# Reading an acidic helix: an antibody against protein adenylyltransferase

How does an antibody hold a surface that is greasy in one place and charged in the next? That is the problem here. The target is protein adenylyltransferase, perhaps only one domain of it, and the site is built from helices and a short loop. Oily side chains lie close to a cluster of acids, with a few basic residues at the edges. A binder must answer the acids with positive charge or hydrogen bonds, and cover the oily parts with something equally oily.

The target sequence: MPGLRHLLQEKREDILRIASRYGAGNVRVFGSVQRGEDTEGSDVDLLVDFEQGRSLLDQVGLIQDLEDLLGCRVDVITEAGLHWYIRDRVRKEAKAL

The starting antibody, heavy and light variable domains: VH: QVQLQQSGAELAKPGASVNLSCKASGYTFDLPKFHWVKQRPGQGLEWIGYIRPISDFTSYNQQFKDKATLTADKSSSTAYMQLSRLTYEDSSVYYCARSERTRYGGYYGMDVWGTGTTVTVSS VL: DVLMTQIPLSLPVSLGDQASISCRSSQNLSKSFRENQLEWYLQKPGQSPKLLIYKVSNRASGVPDRFSGSGSGTDFTLKISRVEAEDLGVYYCFQSTGPPYTFGSGTKLEIK

This is the structural model for those sequences.
């Protein structure tokens, strides 16, 4: 069974297109998928930048569409939304999709 | 209260295209999914696909990928389905239906349905 | 694609009987990240379908408590404790764990 990293590469253009429609750019992967530690049931963790004027509804809608596209749980967060304790680690770990 | 008002019956010739509309009333147009469902006379329900108007994201049943095109107009709170290259097999009632997400990440199901639009393909 | 198989295809009953309708999925719906997104719909003659049950066992707003859903994984059941005339029609199960979403073939509940 191909892993989540393979799925993200297969769907890369679709992910970026959906993100753009919600005003989200600079899409980066972090967490267990980025570290190669993902298992069945792992989340896909994405770090993004939202355009000015975007709201929680855009973030929720983006998560929902990506979950439908990928068939797995997706978390979408901004740098400001990261807990301060892990922010530097995530920033260093995250890689552009 | 959300209501879905569907366009009137369509009579078309083989090879033509038709546009069906589904007008939502209320504040819930942009974020919910709007599904389209086919029912041939005397037969069961077939899921065609959905659109989420806020993003224009669409998902299609593979059987309908080259038959149906889903769009939405947020300014009029209306979802549309175009059926192309009509054949006699496309004669059916077509429903639109809305679903919203639960707080737990699933969906409440298709809790609001239109009354259906009958499409008749006849030479 | 997830195939949804309904049994029986036709269920003749007398009013007041208990009715039980089965739905089997070709894939384990508990393994999906949206676990057990299994719904039941009733379509009365000449009407649009109506949502009865979502996520296996939750009754939709306004649905009488004589309707109950149960099951997990691949096997799901809708029960009607005492069938009334207004319950007659075709029942469909539906999975929405991931696209493409799929309906079962339907079960016609009809008078003996």
């Amino acid at each position: 069974m191909p892993g989540l990293r393979h799925l993200l590469q297969e769907k890369r253009e679709d992910i970026l297109r959906i993100a753009s429609r919600y005003g989200a750019g600079n899409v980066r992967v972090f967490g267990s998928v980025q570290r190669g530690e993902d298992t069945e049931g792992s989340d896909v963790d994405l770090l993004v930048d939202f355009e000015q004027g975007r709201s929680l509804l855009d973030q929720v809608g983006l998560i929902q569409d990506l979950e439908d596209l990928l068939g797995c749980r997706v978390d979408v967060i901004t740098e400001a939304g990261l807990h301060w304790y892990i922010r530097d680690r995530v920033r260093k770990e995250a890689k552009a999709l | 209260q959300v209501q879905l008002q569907q366009s009137g019956a369509e009579l078309a010739k083989p090879g033509a295209s038709v546009n069906l509309s589904c007008k939502a009333s209320g504040y819930t147009f942009d974020l919910p999914k709007f599904h389209w469902v086919k029912q041939r006379p005397g037969q069961g329900l077939e899921w065609i696909g959905y659109i989420r108007p806020i993003s224009d994201f669409t998902s299609y049943n593979q059987q309908f990928k080259d038959k149906a095109t889903l769009t939405a107009d947020k300014s009029s709170s209306t979802a549309y389905m175009q059926l192309s290259r009509l054949t006699y097999e496309d004669s059916s009632v077509y429903y639109c239906a809305r679903s919203e997400r639960t707080r737990y990440g699933g969906y409440y199901g298709m809790d609001v349905w239109g009354t259906g639009t009958t499409v008749t393909v006849s030479s | 694609d997830v195939l949804m198989t309904q049994i029986p295809l036709s269920l003749p009953v007398s009013l007041g009987d208990q009715a039980s309708i089965s739905c089997r999925s070709s894939q384990n719906l508990s393994k999906s990240f949206r676990e057990n997104q299994l719904e039941w719909y009733l379509q009365k003659p000449g009407q649009s379908p109506k949502l009865l049950i979502y996520k296996v066992s939750n009754r939709a707003s306004g649905v009488p408590d004589r309707f109950s859903g149960s099951g997990s994984g691949t096997d799901f059941t809708l029960k009607i404790s005492r069938v009334e005339a207004e319950d007659l029609g075709v029942y469909y199960c539906f999975q929405s764990t991931g696209p493409p979403y799929t309906f079962g073939s339907g079960t016609k509940l009809e008078i003996k």

Residues are numbered sequentially along each chain. On the target, the acids are D65, E67 and D68, the oily residues include I18, L57, V60 and L69, and the basic ones are R21 and R73. In the starting model, heavy K33, heavy R52 and light R34 all form salt bridges with D68. Heavy F57 rests against I18 and D65, and light F33 covers E67, G71, C72 and R73.

Every structure and every verdict on binding below is computed; nobody has measured any of it.

Each mutant is compared with the current lead, which changes only when a mutant is predicted to bind better.

## 1. Heavy I54L + light R34P

Q: What happens to binding if we go with heavy I54L + light R34P?

A: It is predicted to get weaker, so the starting design remains the current lead. Heavy I54, in CDR-H2, lies against target Y22. Light R34, in CDR-L1, bridges E67 and D68. The mutant has no reliably placed interface, so no new contacts can be read. Proline carries no charge to offer two acids, which may be part of the trouble, but the substitutions came together.

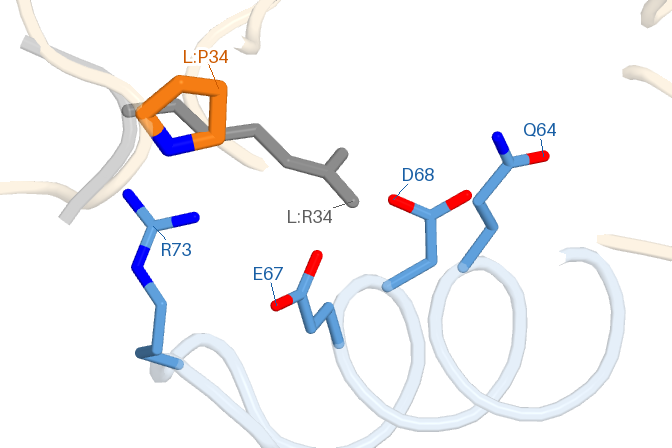
Light R34P laid onto the earlier design's pose, with the old side chain gray, the new one orange and target residues Q64, E67, D68 and R73 blue. In every panel, a dashed line is a polar contact in that particular model; the description keeps to bonds found in a majority of the models.

## 2. Heavy R52H

Q: Would the heavy R52H mutant hurt the binder's grip on the target?

A: Yes, the model expects weaker binding, and the current lead stays. Heavy R52, in CDR-H2, hydrogen-bonds to Q64 and forms salt bridges with D65 and D68. With histidine the predicted pose is too uncertain to show what replaces them. Perhaps a ring suits this spot less well than a flexible chain.

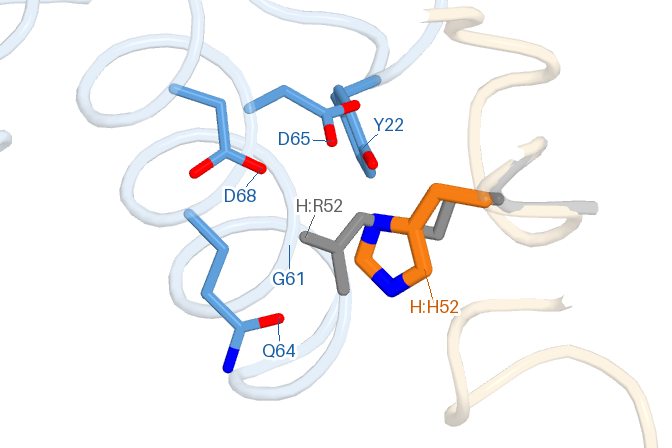
Heavy R52H laid onto the earlier design's pose, with target residues Y22, G61, Q64, D65 and D68.

## 3. Heavy S55I + light R34G

Q: I hope you don't mind my asking, but does heavy S55I + light R34G reduce how well the binder holds onto the target?

A: Yes, the predicted hold is greatly reduced, and neither substitution is kept. Heavy S55, in CDR-H2, hydrogen-bonds to Y22 and D65 through its side chain and to R21 through its backbone. Light R34 supplies its salt bridges to E67 and D68. Isoleucine cannot hydrogen-bond through its side chain and glycine has no side chain at all, so both positions probably lose polar contacts. The mutant's own interface is not predicted clearly enough to confirm it.

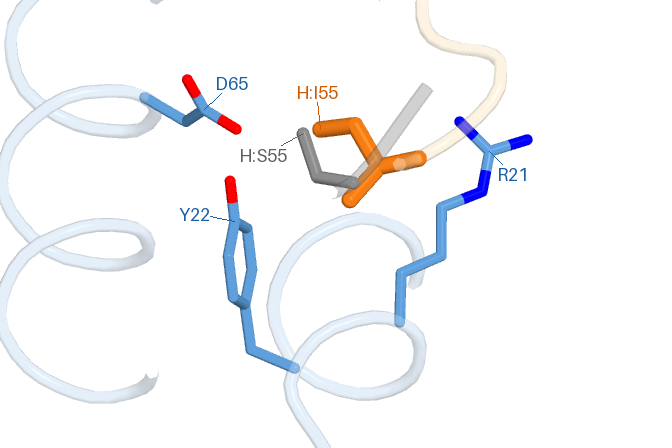
Heavy S55I, with target residues R21, Y22 and D65.

## 4. Heavy R101F

Q: Is the interaction with the target likely to be reinforced by heavy R101F?

A: Yes, and by a large margin in the prediction, so this mutant becomes the current lead. Heavy R101, in CDR-H3, touches Q64 and forms a salt bridge with E67. F101 gives up that bridge and lies against V60 and Q64. Elsewhere, heavy L31 now meets L57, light R34 hydrogen-bonds to the backbone of Q64, and light P99 touches D68. An oily ring probably suits the neighborhood of V60 better than a charged chain does.

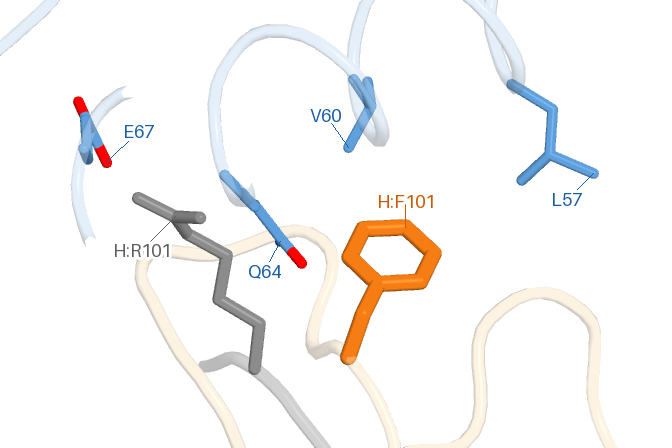
Heavy R101F, with target residues L57, V60, Q64 and E67.

## 5. Heavy R52F + light F33K

Q: What happens to binding if we go with heavy R52F + light F33K?

A: It is predicted to become much weaker, and the R101F design stays in the lead. In that lead, heavy R52 bonds with Q64 and D65, while light F33, in CDR-L1, covers E67, G71, C72 and R73. The mutant's pose is unsettled, so its contacts stay unknown. One plausible problem is that K33 brings positive charge near R73, though the pair cannot be separated.

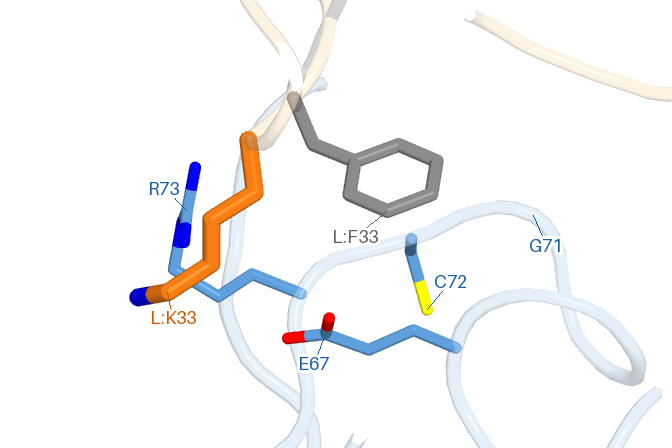
Light F33K laid onto the earlier design's pose, with target residues E67, G71, C72 and R73.

## 6. Heavy F57G + heavy F101S

Q: Would the heavy F57G + heavy F101S mutant hurt the binder's grip on the target?

A: Yes, binding is expected to weaken, and the current lead is unchanged. Heavy F57, in CDR-H2, lies against I18, D65, D68 and L69; G57 makes only a faint contact with R21. F101 loses its contact with V60, and S101 keeps a hydrogen bond to Q64. Two aromatic rings are gone, and the lost oily contact is a likely reason.

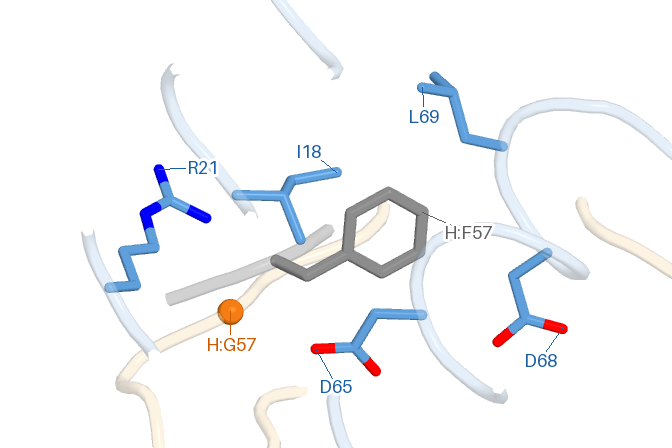
Heavy F57G, with target residues I18, R21, D65, D68 and L69.

## 7. Heavy F57R

Q: I hope you don't mind my asking again, but does heavy F57R reduce how well the binder holds onto the target?

A: Yes, the predicted hold is reduced, and F57 stays. R57 still lies against D65 but loses I18, D68 and L69, and the model shows no salt bridge. Light R34 also loses its hydrogen bond to the backbone of Q64. A charged chain is probably a poor partner for I18 and L69, even with acids nearby.

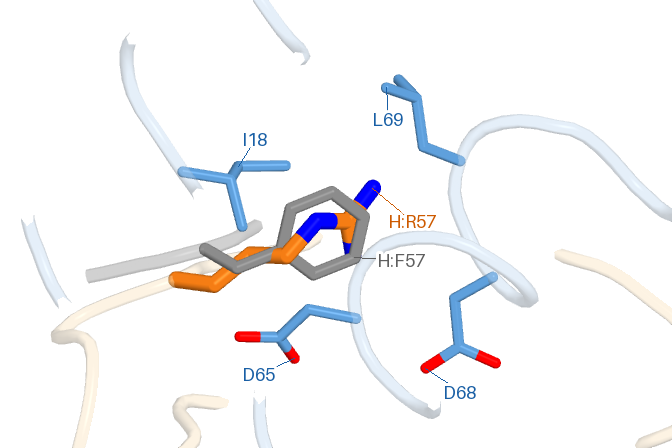
Heavy F57R, with target residues I18, D65, D68 and L69.

## 8. Heavy R52Y + light P99K

Q: Is the interaction with the target likely to be reinforced by heavy R52Y + light P99K?

A: No, it is likely to be badly undermined, and the current lead holds its place. Heavy R52 is bonded to Q64 and D65, and light P99, in CDR-L3, touches D68. The new interface cannot be placed with confidence. A lysine near D68 sounds attractive on charge alone, so the contacts do not explain the result. The bulky ring at 52 is one suspect.

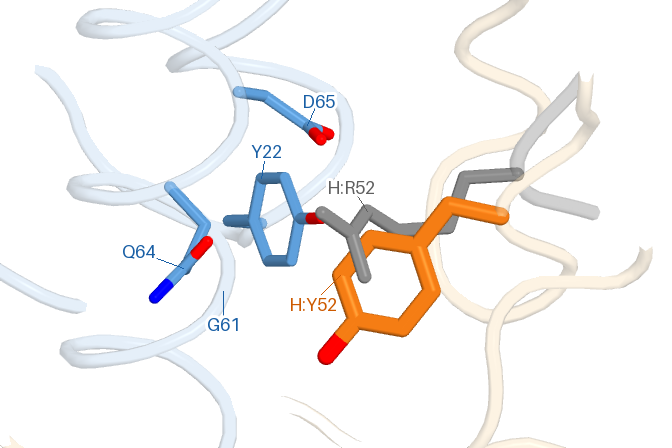
Heavy R52Y, with target residues Y22, G61, Q64 and D65.

## 9. Heavy F57H + light F33Y

Q: What happens to binding if we go with heavy F57H + light F33Y?

A: It gets weaker, by prediction, and both phenylalanines remain. H57 keeps I18, D65 and L69 but loses D68. Y33 keeps everything F33 touches, including the hydrogen bond from its backbone to R73, and adds one to D68. Histidine is more polar than phenylalanine, which may suit I18 and L69 less well, but the blame cannot be assigned to either substitution.

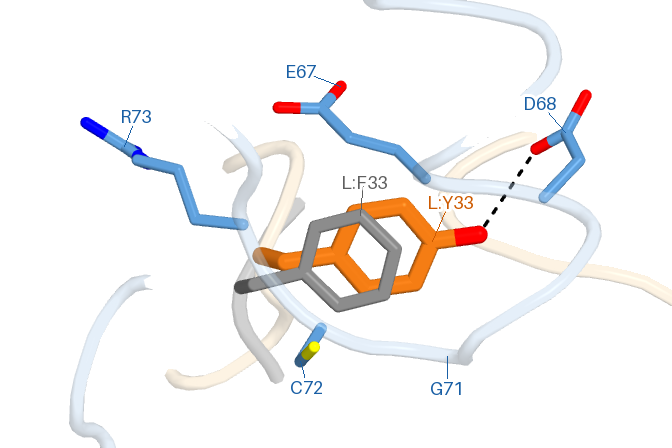
Light F33Y, with target residues E67, D68, G71, C72 and R73.

## 10. Light K31F

Q: Would the light K31F mutant hurt the binder's grip on the target?

A: Yes, the prediction is for weaker binding, so K31 stays. This CDR-L1 residue has no steady contact with the target, before or after. The contacts therefore offer no explanation, and it is better to say so than to invent one.

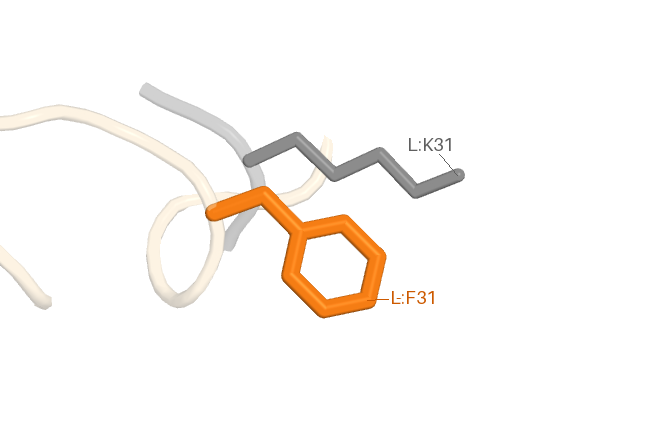
Light K31F, with no target residue close enough to be drawn.

## 11. Heavy Y50L + light R34H

Q: Does heavy Y50L + light R34H, if I may ask, reduce how well the binder holds onto the target?

A: Yes, the modelled hold is greatly reduced, and the current lead stands. Heavy Y50, in CDR-H2, lies against D68 and hydrogen-bonds to it. Light R34 bridges E67 and D68 and bonds to the backbone of Q64. The mutant gives no dependable picture of either position. Leucine cannot hydrogen-bond to D68 through its side chain, a likely loss, but R34H may matter as much.

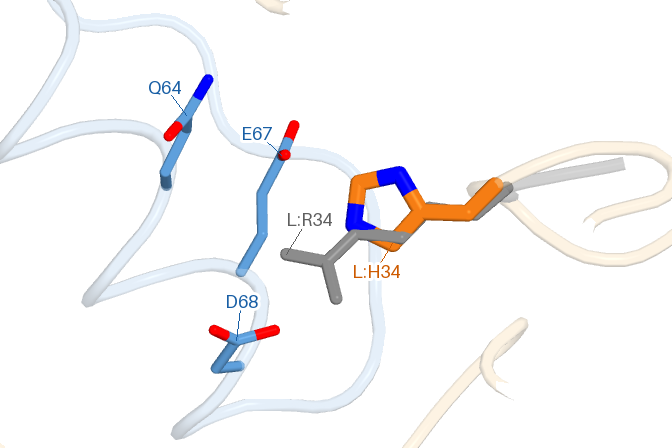
Light R34H, with target residues Q64, E67 and D68.

## 12. Heavy R52S + light P99A

Q: Is the interaction with the target likely to be reinforced by heavy R52S + light P99A?

A: Yes, the model favors it, and both substitutions join the current lead. S52 gives up arginine's bonds to Q64 and D65 and hydrogen-bonds to Y22. A99 has only a slight contact with D68, while light Y101 now lies against that same acid. A small polar side chain may simply fit better at 52, though P99A could share the credit.

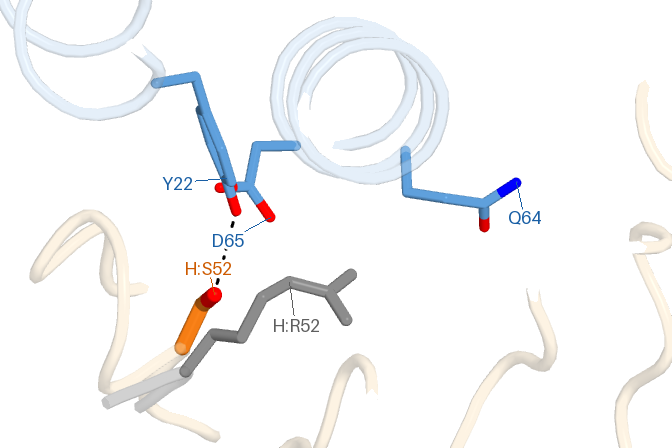
Heavy R52S, with target residues Y22, Q64 and D65.

## 13. Heavy S55A + light F33W

Q: What happens to binding if we go with heavy S55A + light F33W?

A: It is predicted to weaken, and the new lead is kept. A55 still touches Y22 but loses the hydrogen bond to D65, although heavy S52 gains one there. W33 covers the same four residues as F33 but loses the backbone hydrogen bond to R73. Heavy K74 also comes near R21, and two positive charges repel. Any of these may contribute.

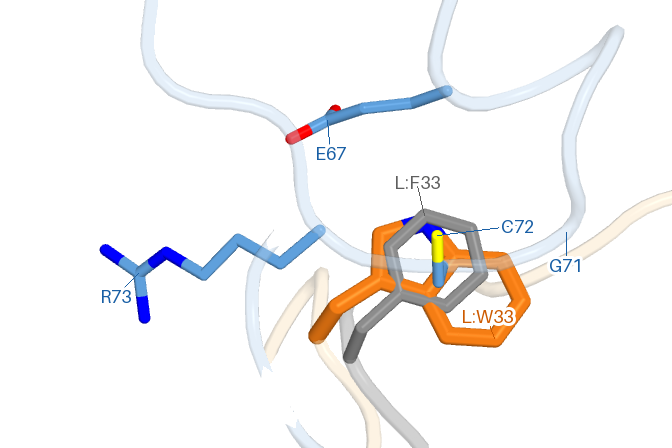
Light F33W, with target residues E67, G71, C72 and R73.

## 14. Heavy S52T + light R34N

Q: Would the heavy S52T + light R34N mutant hurt the binder's grip on the target?

A: Yes, severely, according to the prediction, and S52 and R34 both stay. S52 hydrogen-bonds to Y22, and R34 bonds with Q64, E67 and D68. No trustworthy pose emerges for the mutant. Asparagine is neutral, so it cannot form salt bridges with the two acids; that is a likely cause, but S52T is not cleared.

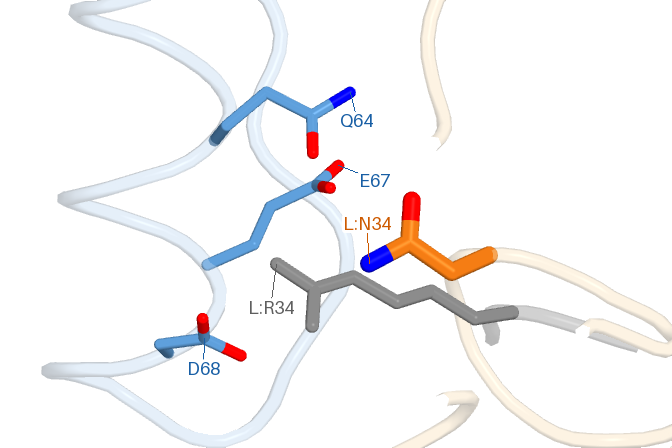
Light R34N, with target residues Q64, E67 and D68.

## 15. Heavy I54L + light R34Y

Q: One more time, if you don't mind: does heavy I54L + light R34Y reduce how well the binder holds onto the target?

A: Yes, the predicted hold is much reduced, and the current lead survives. This time the contacts are visible. L54 still lies against Y22. Y34 keeps the hydrogen bond to the backbone of Q64, touches E67 and D68, and hydrogen-bonds to D68. What it lacks is positive charge, and losing both salt bridges is the likeliest reason.

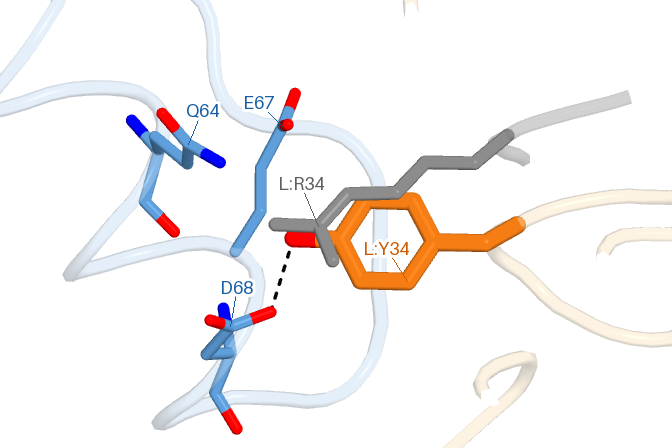
Light R34Y, with target residues Q64, E67 and D68.

## 16. Light F33W + light A99K

Q: Is the interaction with the target likely to be reinforced by light F33W + light A99K?

A: No, it is likely left about as it is, so the current lead is not replaced. W33 keeps all of F33's contacts and adds a hydrogen bond to the backbone of G71. K99 has the same slight contact with D68 as A99. Meanwhile heavy Y50 and heavy F57 each lose a contact with an acid. Gains and losses may roughly cancel.

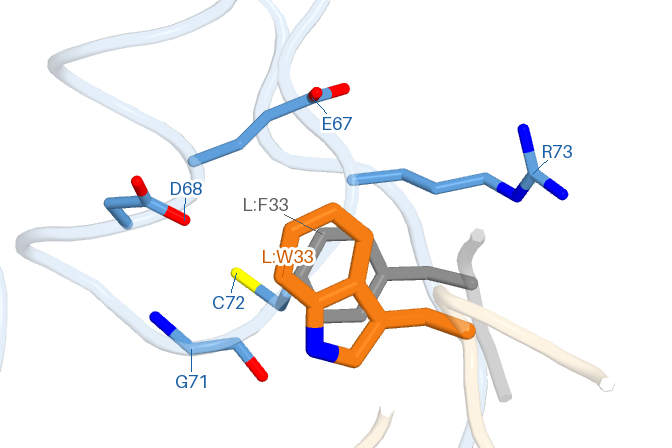
Light F33W, with target residues E67, D68, G71, C72 and R73.

## 17. Heavy K33R + light V56A

Q: What happens to binding if we go with heavy K33R + light V56A?

A: It improves, by prediction, and both substitutions are carried into the lead. Heavy K33, in CDR-H1, has a salt bridge with D68. R33 keeps it, adds one with D65, and hydrogen-bonds to the backbone of Q64. Light V56, in CDR-L2, has no steady target contact, and neither does A56. The contacts point to the arginine, but the pair was never separated.

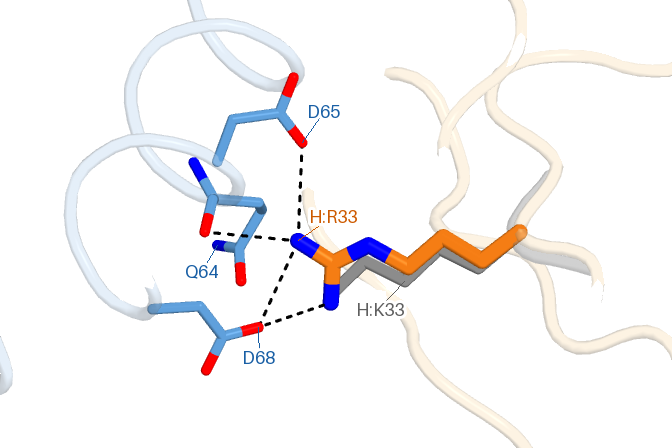
Heavy K33R, with target residues Q64, D65 and D68.

## The final design

The last mutant is the overall best, predicted to bind far better than the start. It carries heavy K33R, R52S and R101F, with light V56A and P99A.

The final sequence: VH: QVQLQQSGAELAKPGASVNLSCKASGYTFDLPRFHWVKQRPGQGLEWIGYISPISDFTSYNQQFKDKATLTADKSSSTAYMQLSRLTYEDSSVYYCARSEFTRYGGYYGMDVWGTGTTVTVSS VL: DVLMTQIPLSLPVSLGDQASISCRSSQNLSKSFRENQLEWYLQKPGQSPKLLIYKASNRASGVPDRFSGSGSGTDFTLKISRVEAEDLGVYYCFQSTGAPYTFGSGTKLEIK

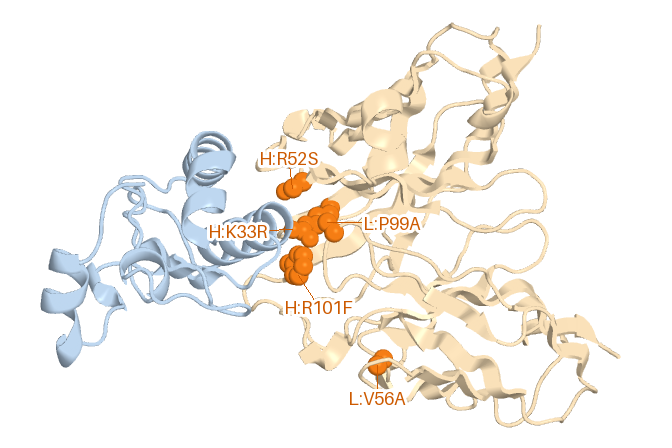
The whole final complex, target pale blue and binder pale orange, with the side chains that differ from the start as orange spheres.

## What this target wants from a binder

The predictions favor positive charge where the acids cluster. Light R34 faces E67 and D68, and every replacement tried there (proline, glycine, histidine, asparagine, tyrosine) is predicted to lose, though always alongside a second substitution. At heavy 33, arginine looks better than lysine, with V56A as the unseparated companion.

They favor aromatic residues over the oily ground. Heavy F57 serves I18 and L69; arginine alone weakens binding there, and glycine and histidine fail in pairs. Heavy F101 is the clearest gain, since it was tested alone. At light 33, phenylalanine is the safe choice: tryptophan holds even in one pair and loses in another, while lysine and tyrosine appear only in losing pairs.

Heavy 52 seems to want something small and polar. Histidine loses alone, phenylalanine and tyrosine lose in pairs, and serine wins in a pair; even threonine sits in a losing pair. Heavy S55 and heavy Y50 are best left able to hydrogen-bond to D65 and D68, though their replacements were never tested alone.

What should we avoid, then? By these predictions, neutral side chains at light 34, charge at heavy 57, and bulky rings at heavy 52. And light K31 is best left alone, for reasons the contacts do not reveal.